Q: How does this starting nanobody sit on its target, a PqqD family protein from Oscillospiraceae?

Target: MTRRERRSRNYLEFIPLRDPGLPWREREPGLVTLTAAHRGFFNRVAQRCFGRPAASRIDLDRQGSFVWLQIDGARPVGEIGALLEARFGEEAAPLYPRLVRFIELLREYRFIRWNTE

Starting nanobody: QVQLVESGGGMVQPGGSLRLSCAASGFTDNDGNMSWVRRAPGKGPEWVSVILPYHIMKSYADSVEGRFTISRDNAKNTLYLQMNSLKPEDTALYYCARMPPPGDDGGYDYWGQGTQVTVSS

A: Its CDR2 pairs backbone to backbone with the target's Asp59 and Asp61, setting binder Met57 against target Ile58, Leu60 and Phe102. The framework covers target Phe42, Val45 and Cys49, while CDR3 reaches target Arg44 and Tyr109. Numbering runs sequentially along each chain, without an antibody scheme. All structures and binding effects here are computed, not measured.

Q: In the binder, is aspartate in place of Tyr54 harmful or helpful to the complex?

A: Neither; the prediction is roughly neutral. Tyrosine rests against target Arg101, and aspartate keeps that contact while adding a salt bridge. The charge pairing brings no clear benefit, so the starting design stays.

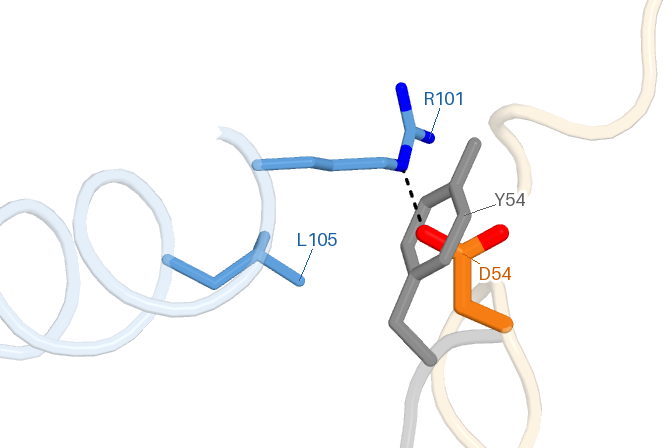
Aspartate (orange) in place of binder Tyr54 (gray), with target Arg101 and Leu105 (blue). Throughout, dashed lines are the polar contacts of just the one model drawn; only those that persist from model to model count as bonds in the text.

Q: True or false: arginines in place of Asp31 and Gly107 strengthen binding.

A: False; predicted binding gets much weaker. The original residues graze target Arg101 and Arg44, respectively, so the new positive charges may be repelled. There is no reliable model of the new complex to confirm this.

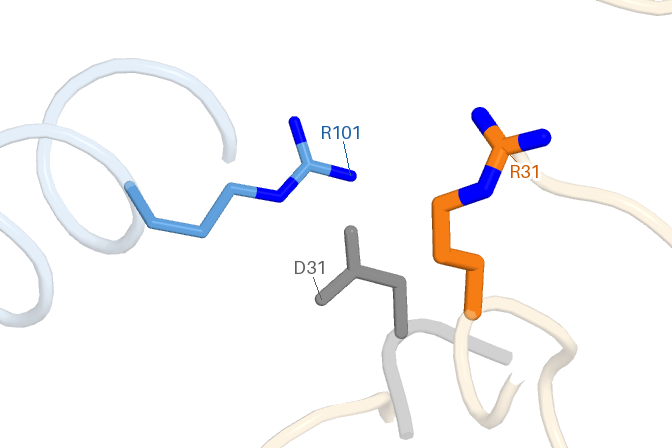
Arginine in place of binder Asp31, with target Arg101.

Q: Do alanine in place of Pro100 and isoleucine in place of Pro101 disrupt association?

A: Yes, association is predicted to suffer. Pro100 lies against target Arg44, and Pro101 brushes target Arg101 and Leu105. The variant cannot be placed with confidence; perhaps losing both rigid prolines loosens CDR3.

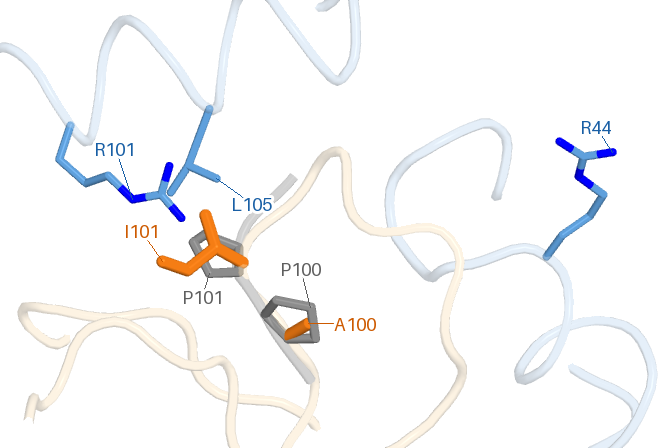
Alanine and isoleucine in place of binder Pro100 and Pro101, with target Arg44, Arg101 and Leu105.

Q: With serine in place of Leu52, does the nanobody bind more tightly than the starting design?

A: Yes, more tightly in the prediction, making this the best design so far. Leucine contacts target Phe42 and Tyr109, whereas serine only skims target Leu105. Elsewhere, binder Met57 gains that same Leu105, and binder Asp62 forms a salt bridge with target Arg57. The smaller residue may let its neighbors settle closer.

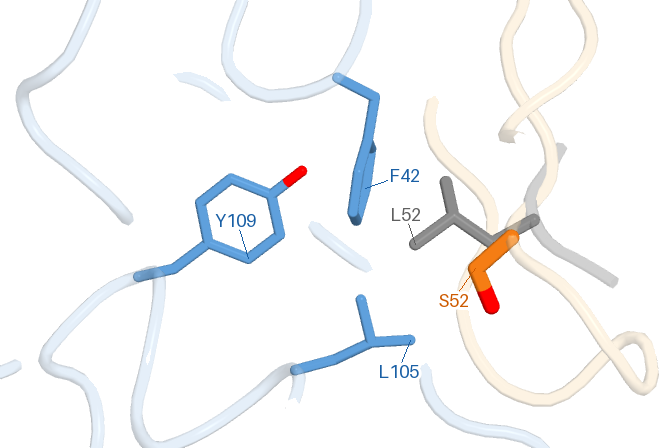
Serine in place of binder Leu52, with target Phe42, Leu105 and Tyr109.

Q: Building on that, are leucine in place of Asn33 and glutamate in place of Pro100 harmful or helpful?

A: Harmful, as modelled. Leucine makes fuller contact with target Tyr109 than asparagine does, but glutamate gives up proline's contact with target Arg44 and hardly reaches Tyr109. Either change could be responsible.

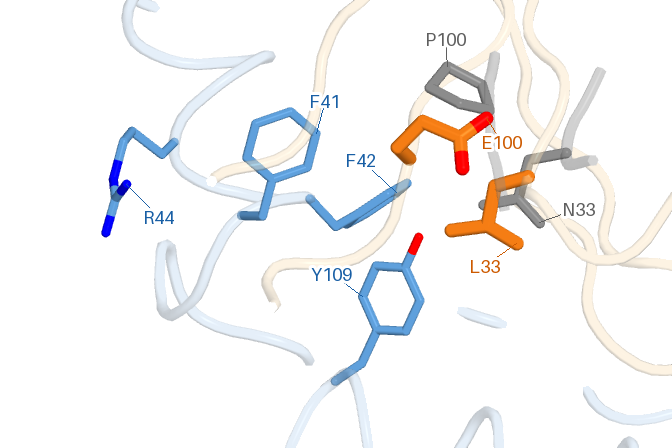
Leucine and glutamate in place of binder Asn33 and Pro100, with target Phe41, Phe42, Arg44 and Tyr109.

Q: True or false: phenylalanine in place of Gly107, with asparagine in place of Asp109, strengthens binding.

A: False; computed binding gets weaker. Target Arg44 loses both glycine's backbone hydrogen bond and aspartate's salt bridge. The binder shifts, with phenylalanine against target Val45 and asparagine lacking a steady partner. The added hydrophobic contact apparently fails to compensate.

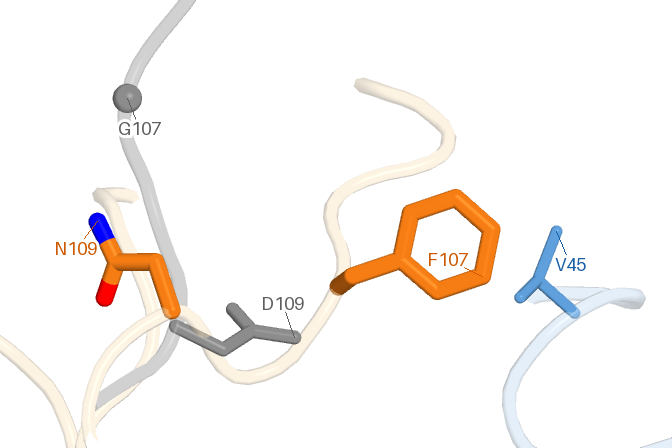
Phenylalanine and asparagine in place of binder Gly107 and Asp109, with target Val45 and the old binder overlaid on the new pose.

Q: Does valine in place of Met57 disrupt association?

A: Yes, predicted association is severely disrupted, and no dependable pose emerges. Methionine reaches among target Ile58, Leu60, Phe102 and Leu105. Valine is also hydrophobic, but probably too short to fill that pocket.

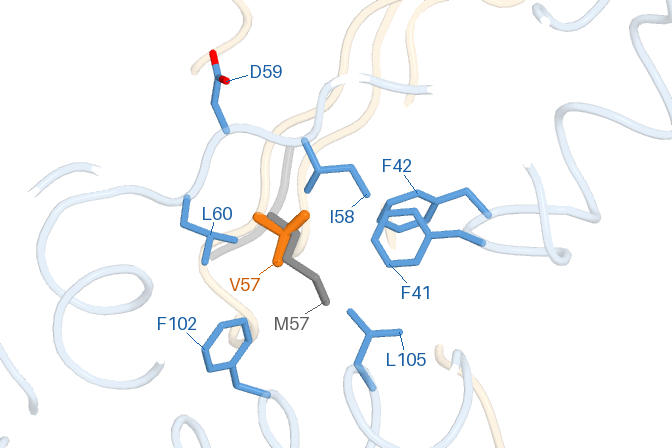
Valine in place of binder Met57, with target Ile58, Leu60, Phe102 and Leu105.

Q: With tyrosines in place of Met57 and Gly103, does the variant bind more tightly than the best design so far?

A: No, it is expected to bind far less tightly, and its placement is uncertain. A rigid ring may not fit where flexible methionine does. Gly103 only grazes target Glu108, but replacing it could also contribute.

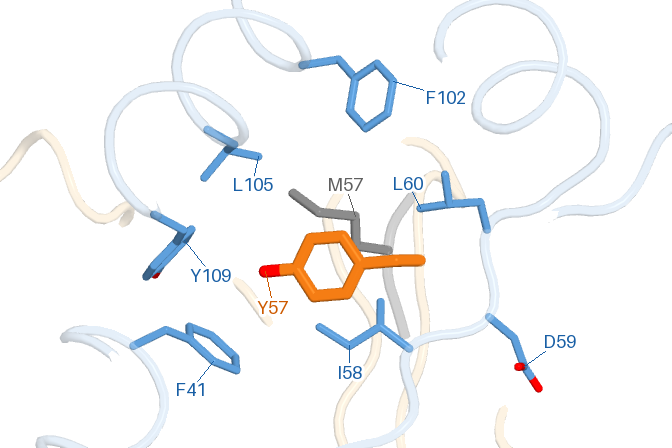
Tyrosine in place of binder Met57, with target Ile58, Leu60, Phe102 and Leu105.

Q: Are histidine in place of Ser35 and tryptophan in place of Asp109 harmful or helpful?

A: Very harmful, by prediction. Histidine reaches target Phe42, where serine has no steady partner. Tryptophan trades the salt bridge with target Arg44 for a hydrogen bond to target Asn43 and contact with target Ala46. The lost charge pair may matter, as may lost framework contacts with target Cys49.

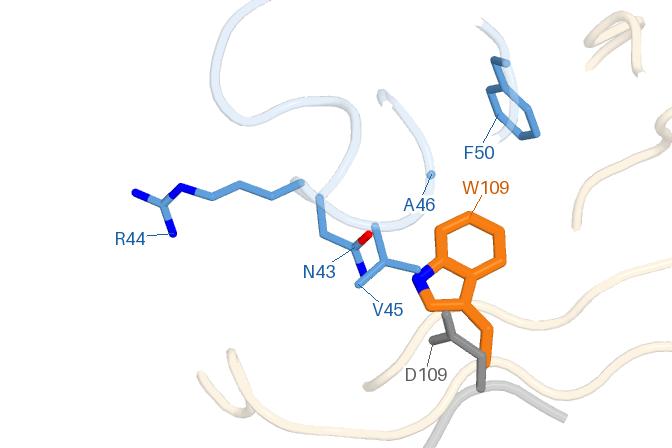
Tryptophan in place of binder Asp109, with target Asn43, Arg44 and Ala46.

Q: True or false: isoleucine in place of Ser52 strengthens binding.

A: False; modelled binding gets weaker. Isoleucine presses against target Phe41 and Tyr109, where serine touches little, but binder Asp31 loses its backbone hydrogen bond to target Arg101. As with leucine, bulk here seems to cost contacts elsewhere.

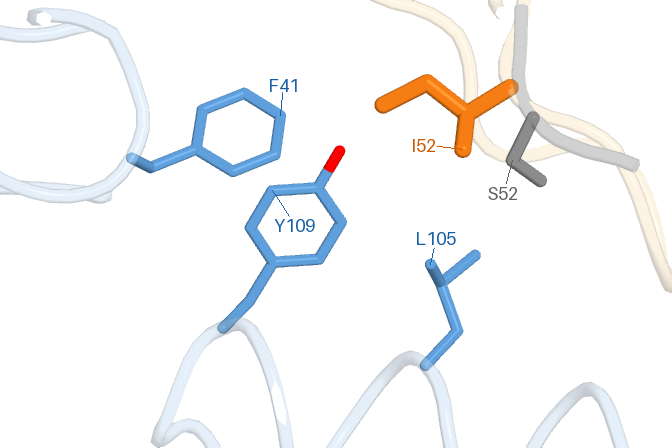
Isoleucine in place of binder Ser52, with target Phe41, Leu105 and Tyr109.

Q: Does isoleucine in place of Ser59 disrupt association?

A: Yes, the predicted disruption is large. Serine hydrogen-bonds to the backbone of target Arg57. Isoleucine keeps serine's contact with target Ile58 but has no hydroxyl for that bond, and binder Asp62 also loses its salt bridge to Arg57. These polar links probably secure the binder along the target's strand.

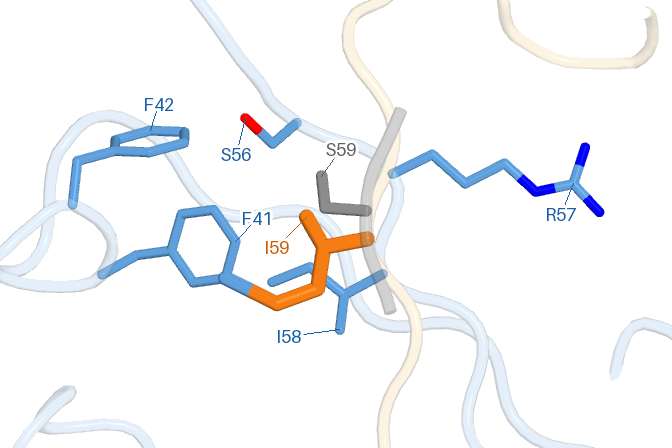
Isoleucine in place of binder Ser59, with target Phe41, Phe42, Arg57 and Ile58.

Q: With arginine in place of Ser35, does the variant bind more tightly than the best design so far?

A: No, less tightly, as computed. Unlike serine, arginine reaches target Val45, but binder Gly107 loses its hydrogen bond to target Arg44. A long, charged side chain may sit poorly on this hydrophobic patch.

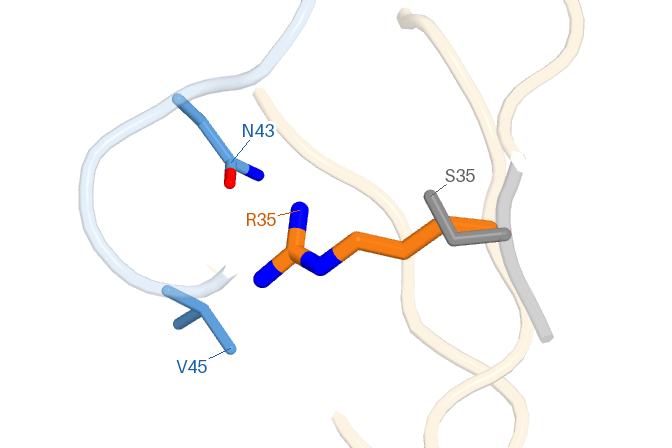
Arginine in place of binder Ser35, with target Asn43 and Val45.

Q: Are glutamine in place of Asp105 and tryptophan in place of Asp109 harmful or helpful?

A: Harmful, in the prediction. Asp105 brushes target Arg44, and Asp109 forms a salt bridge with it. Glutamine finds no lasting contact, while tryptophan spreads over target Asn43, Val45, Ala46 and Phe50. Broader packing again seems a poor trade for charge pairing, though this step isolates neither change.

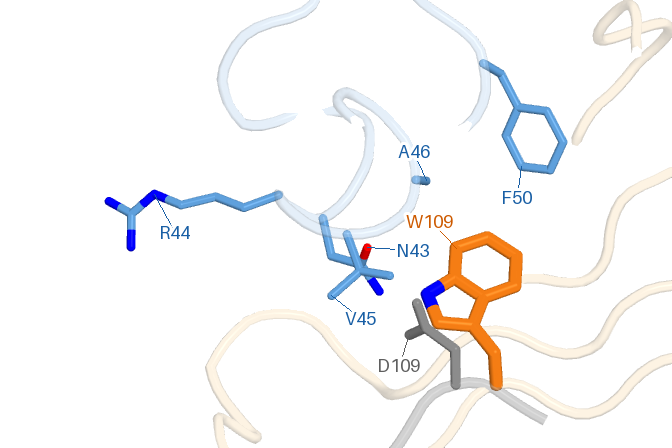
Tryptophan in place of binder Asp109, with target Asn43, Arg44, Val45, Ala46 and Phe50.

Q: True or false: with Ser52 now in the binder, aspartate in place of Tyr54 strengthens binding.

A: True, predicted binding improves, and this becomes the best design so far. Tyrosine lies against target Arg98 and Arg101; aspartate instead touches target Leu105 and makes no salt bridge. Binder Met57 exchanges Leu105 for target Leu106 and Phe111, suggesting deeper seating. The same change is neutral alongside binder Leu52, so its value appears to depend on its neighbor.

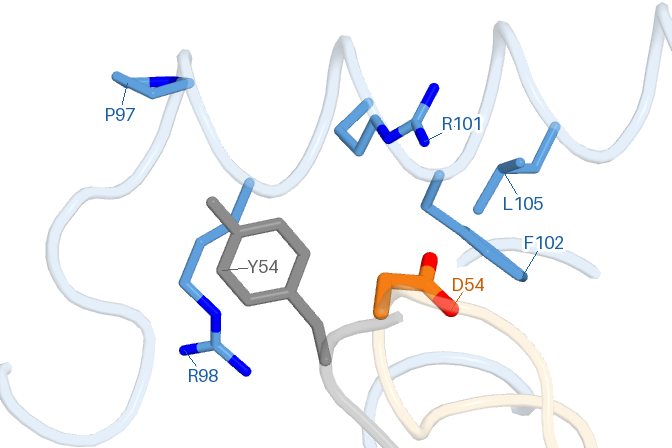
Aspartate in place of binder Tyr54, with target Arg98, Arg101 and Leu105.

Q: Does proline in place of Ser52 disrupt association?

A: Yes, severely, according to the prediction. Serine lightly touches target Phe41 and Tyr109, and proline has no steady contact. Binder Asn33 loses its hydrogen bonds to both residues, and binder Asp31 loses a salt bridge with target Arg101. Proline's constrained backbone may distort the surrounding loops.

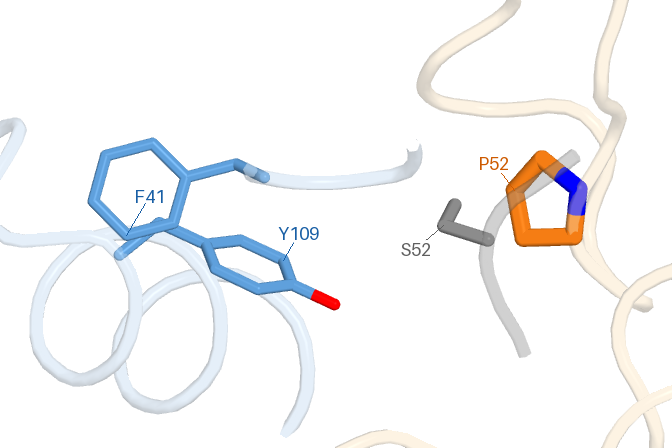
Proline in place of binder Ser52, with target Phe41 and Tyr109.

Q: With glycine in place of His55 and serine in place of Ile56, does the variant bind more tightly than the best design so far?

A: Yes, it is expected to bind more tightly, and both changes carry forward. Position 55 only grazes target Asp61 before and after. Position 56, which by now supplies the backbone bond to Asp61, keeps it and still contacts target Phe102. Binder Met57 regains target Leu105. Smaller residues may ease the CDR2 turn, but neither can be credited alone.

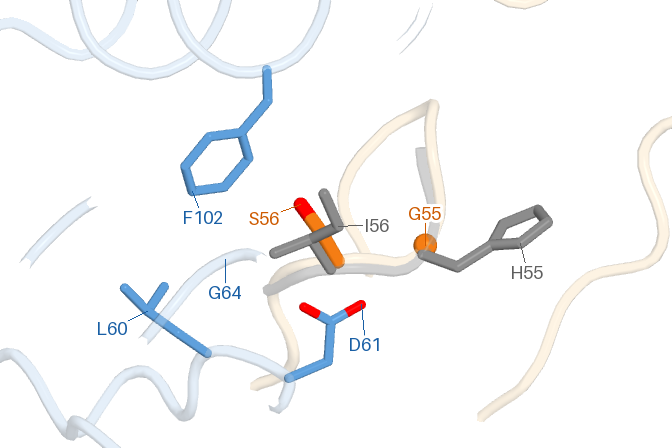
Glycine and serine in place of binder His55 and Ile56, with target Leu60, Asp61, Gly64 and Phe102.

Q: Is aspartate in place of Gly55 harmful or helpful?

A: Neither; it is modelled as roughly neutral, so glycine stays. Both residues scarcely meet target Asp61, which may be why the like charge is tolerated.

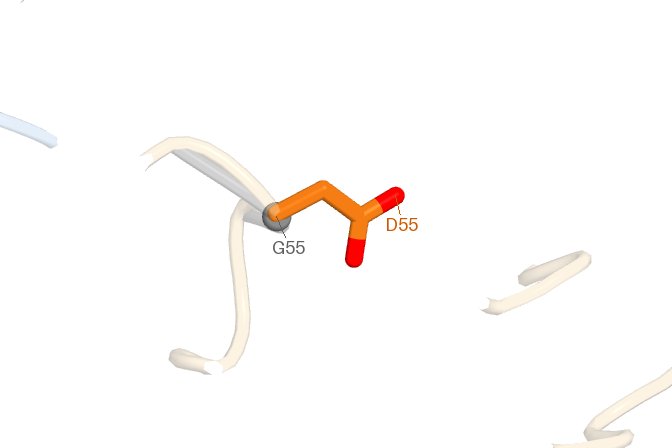
Aspartate in place of binder Gly55, with no target residue close enough to be drawn.

Q: True or false: histidine in place of Asp54 strengthens binding.

A: False; predicted binding gets weaker. Histidine leans on target Arg101 instead of Leu105, and binder Met57 loses target Phe111. This resembles the tyrosine arrangement, hinting that a ring here hinders the methionine's seating.

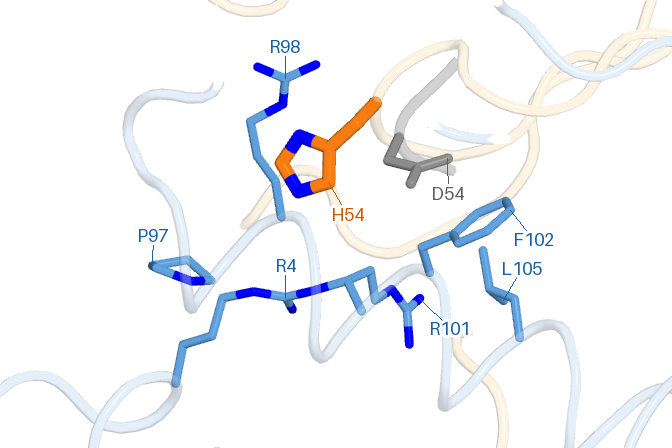
Histidine in place of binder Asp54, with target Arg98, Arg101 and Leu105.

Q: Which design ranks best overall?

A: The one with serine in place of Leu52, aspartate in place of Tyr54, glycine in place of His55 and serine in place of Ile56. Its predicted binding is far better than the start's, and its interface is modelled with confidence.

Final nanobody: QVQLVESGGGMVQPGGSLRLSCAASGFTDNDGNMSWVRRAPGKGPEWVSVISPDGSMKSYADSVEGRFTISRDNAKNTLYLQMNSLKPEDTALYYCARMPPPGDDGGYDYWGQGTQVTVSS

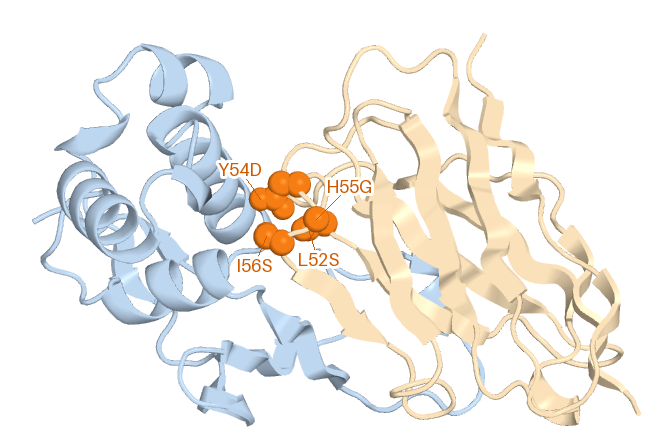
The final complex, with the target pale blue, the binder pale orange and side chains that differ from the start as orange spheres.

Q: What does this target want from a binder?

A: The predictions favor a long, flexible, hydrophobic side chain at binder position 57, where methionine fills a target pocket including Phe41, Ile58, Leu60, Phe102 and Phe111. Around it, they favor serine at 52, aspartate at 54 and the smaller pair at 55 and 56. Binder Ser56 and Lys58 pair with the target's backbone, as does the hydroxyl of binder Ser59.

Binder Trp47 and Val50 provide hydrophobic cover for target Phe42, and binder Asn33 hydrogen-bonds to target Phe41 and Tyr109. Acidic binder residues meet the target's arginines: Asp31 pairs with Arg3 and Arg101, Asp62 and Glu65 with Arg57, and Asp109 with Arg44.

The predictions disfavor bulk at binder positions 35, 52 and 59, proline at 52, valine at 57, and rings at 54 once Ser52 is present. Variants that replace binder Asp31, Pro100 or Asp109 also fare worse, though each carries a second change. Extra hydrophobic contact appears to be worth little when it costs the polar links or the fit of the methionine.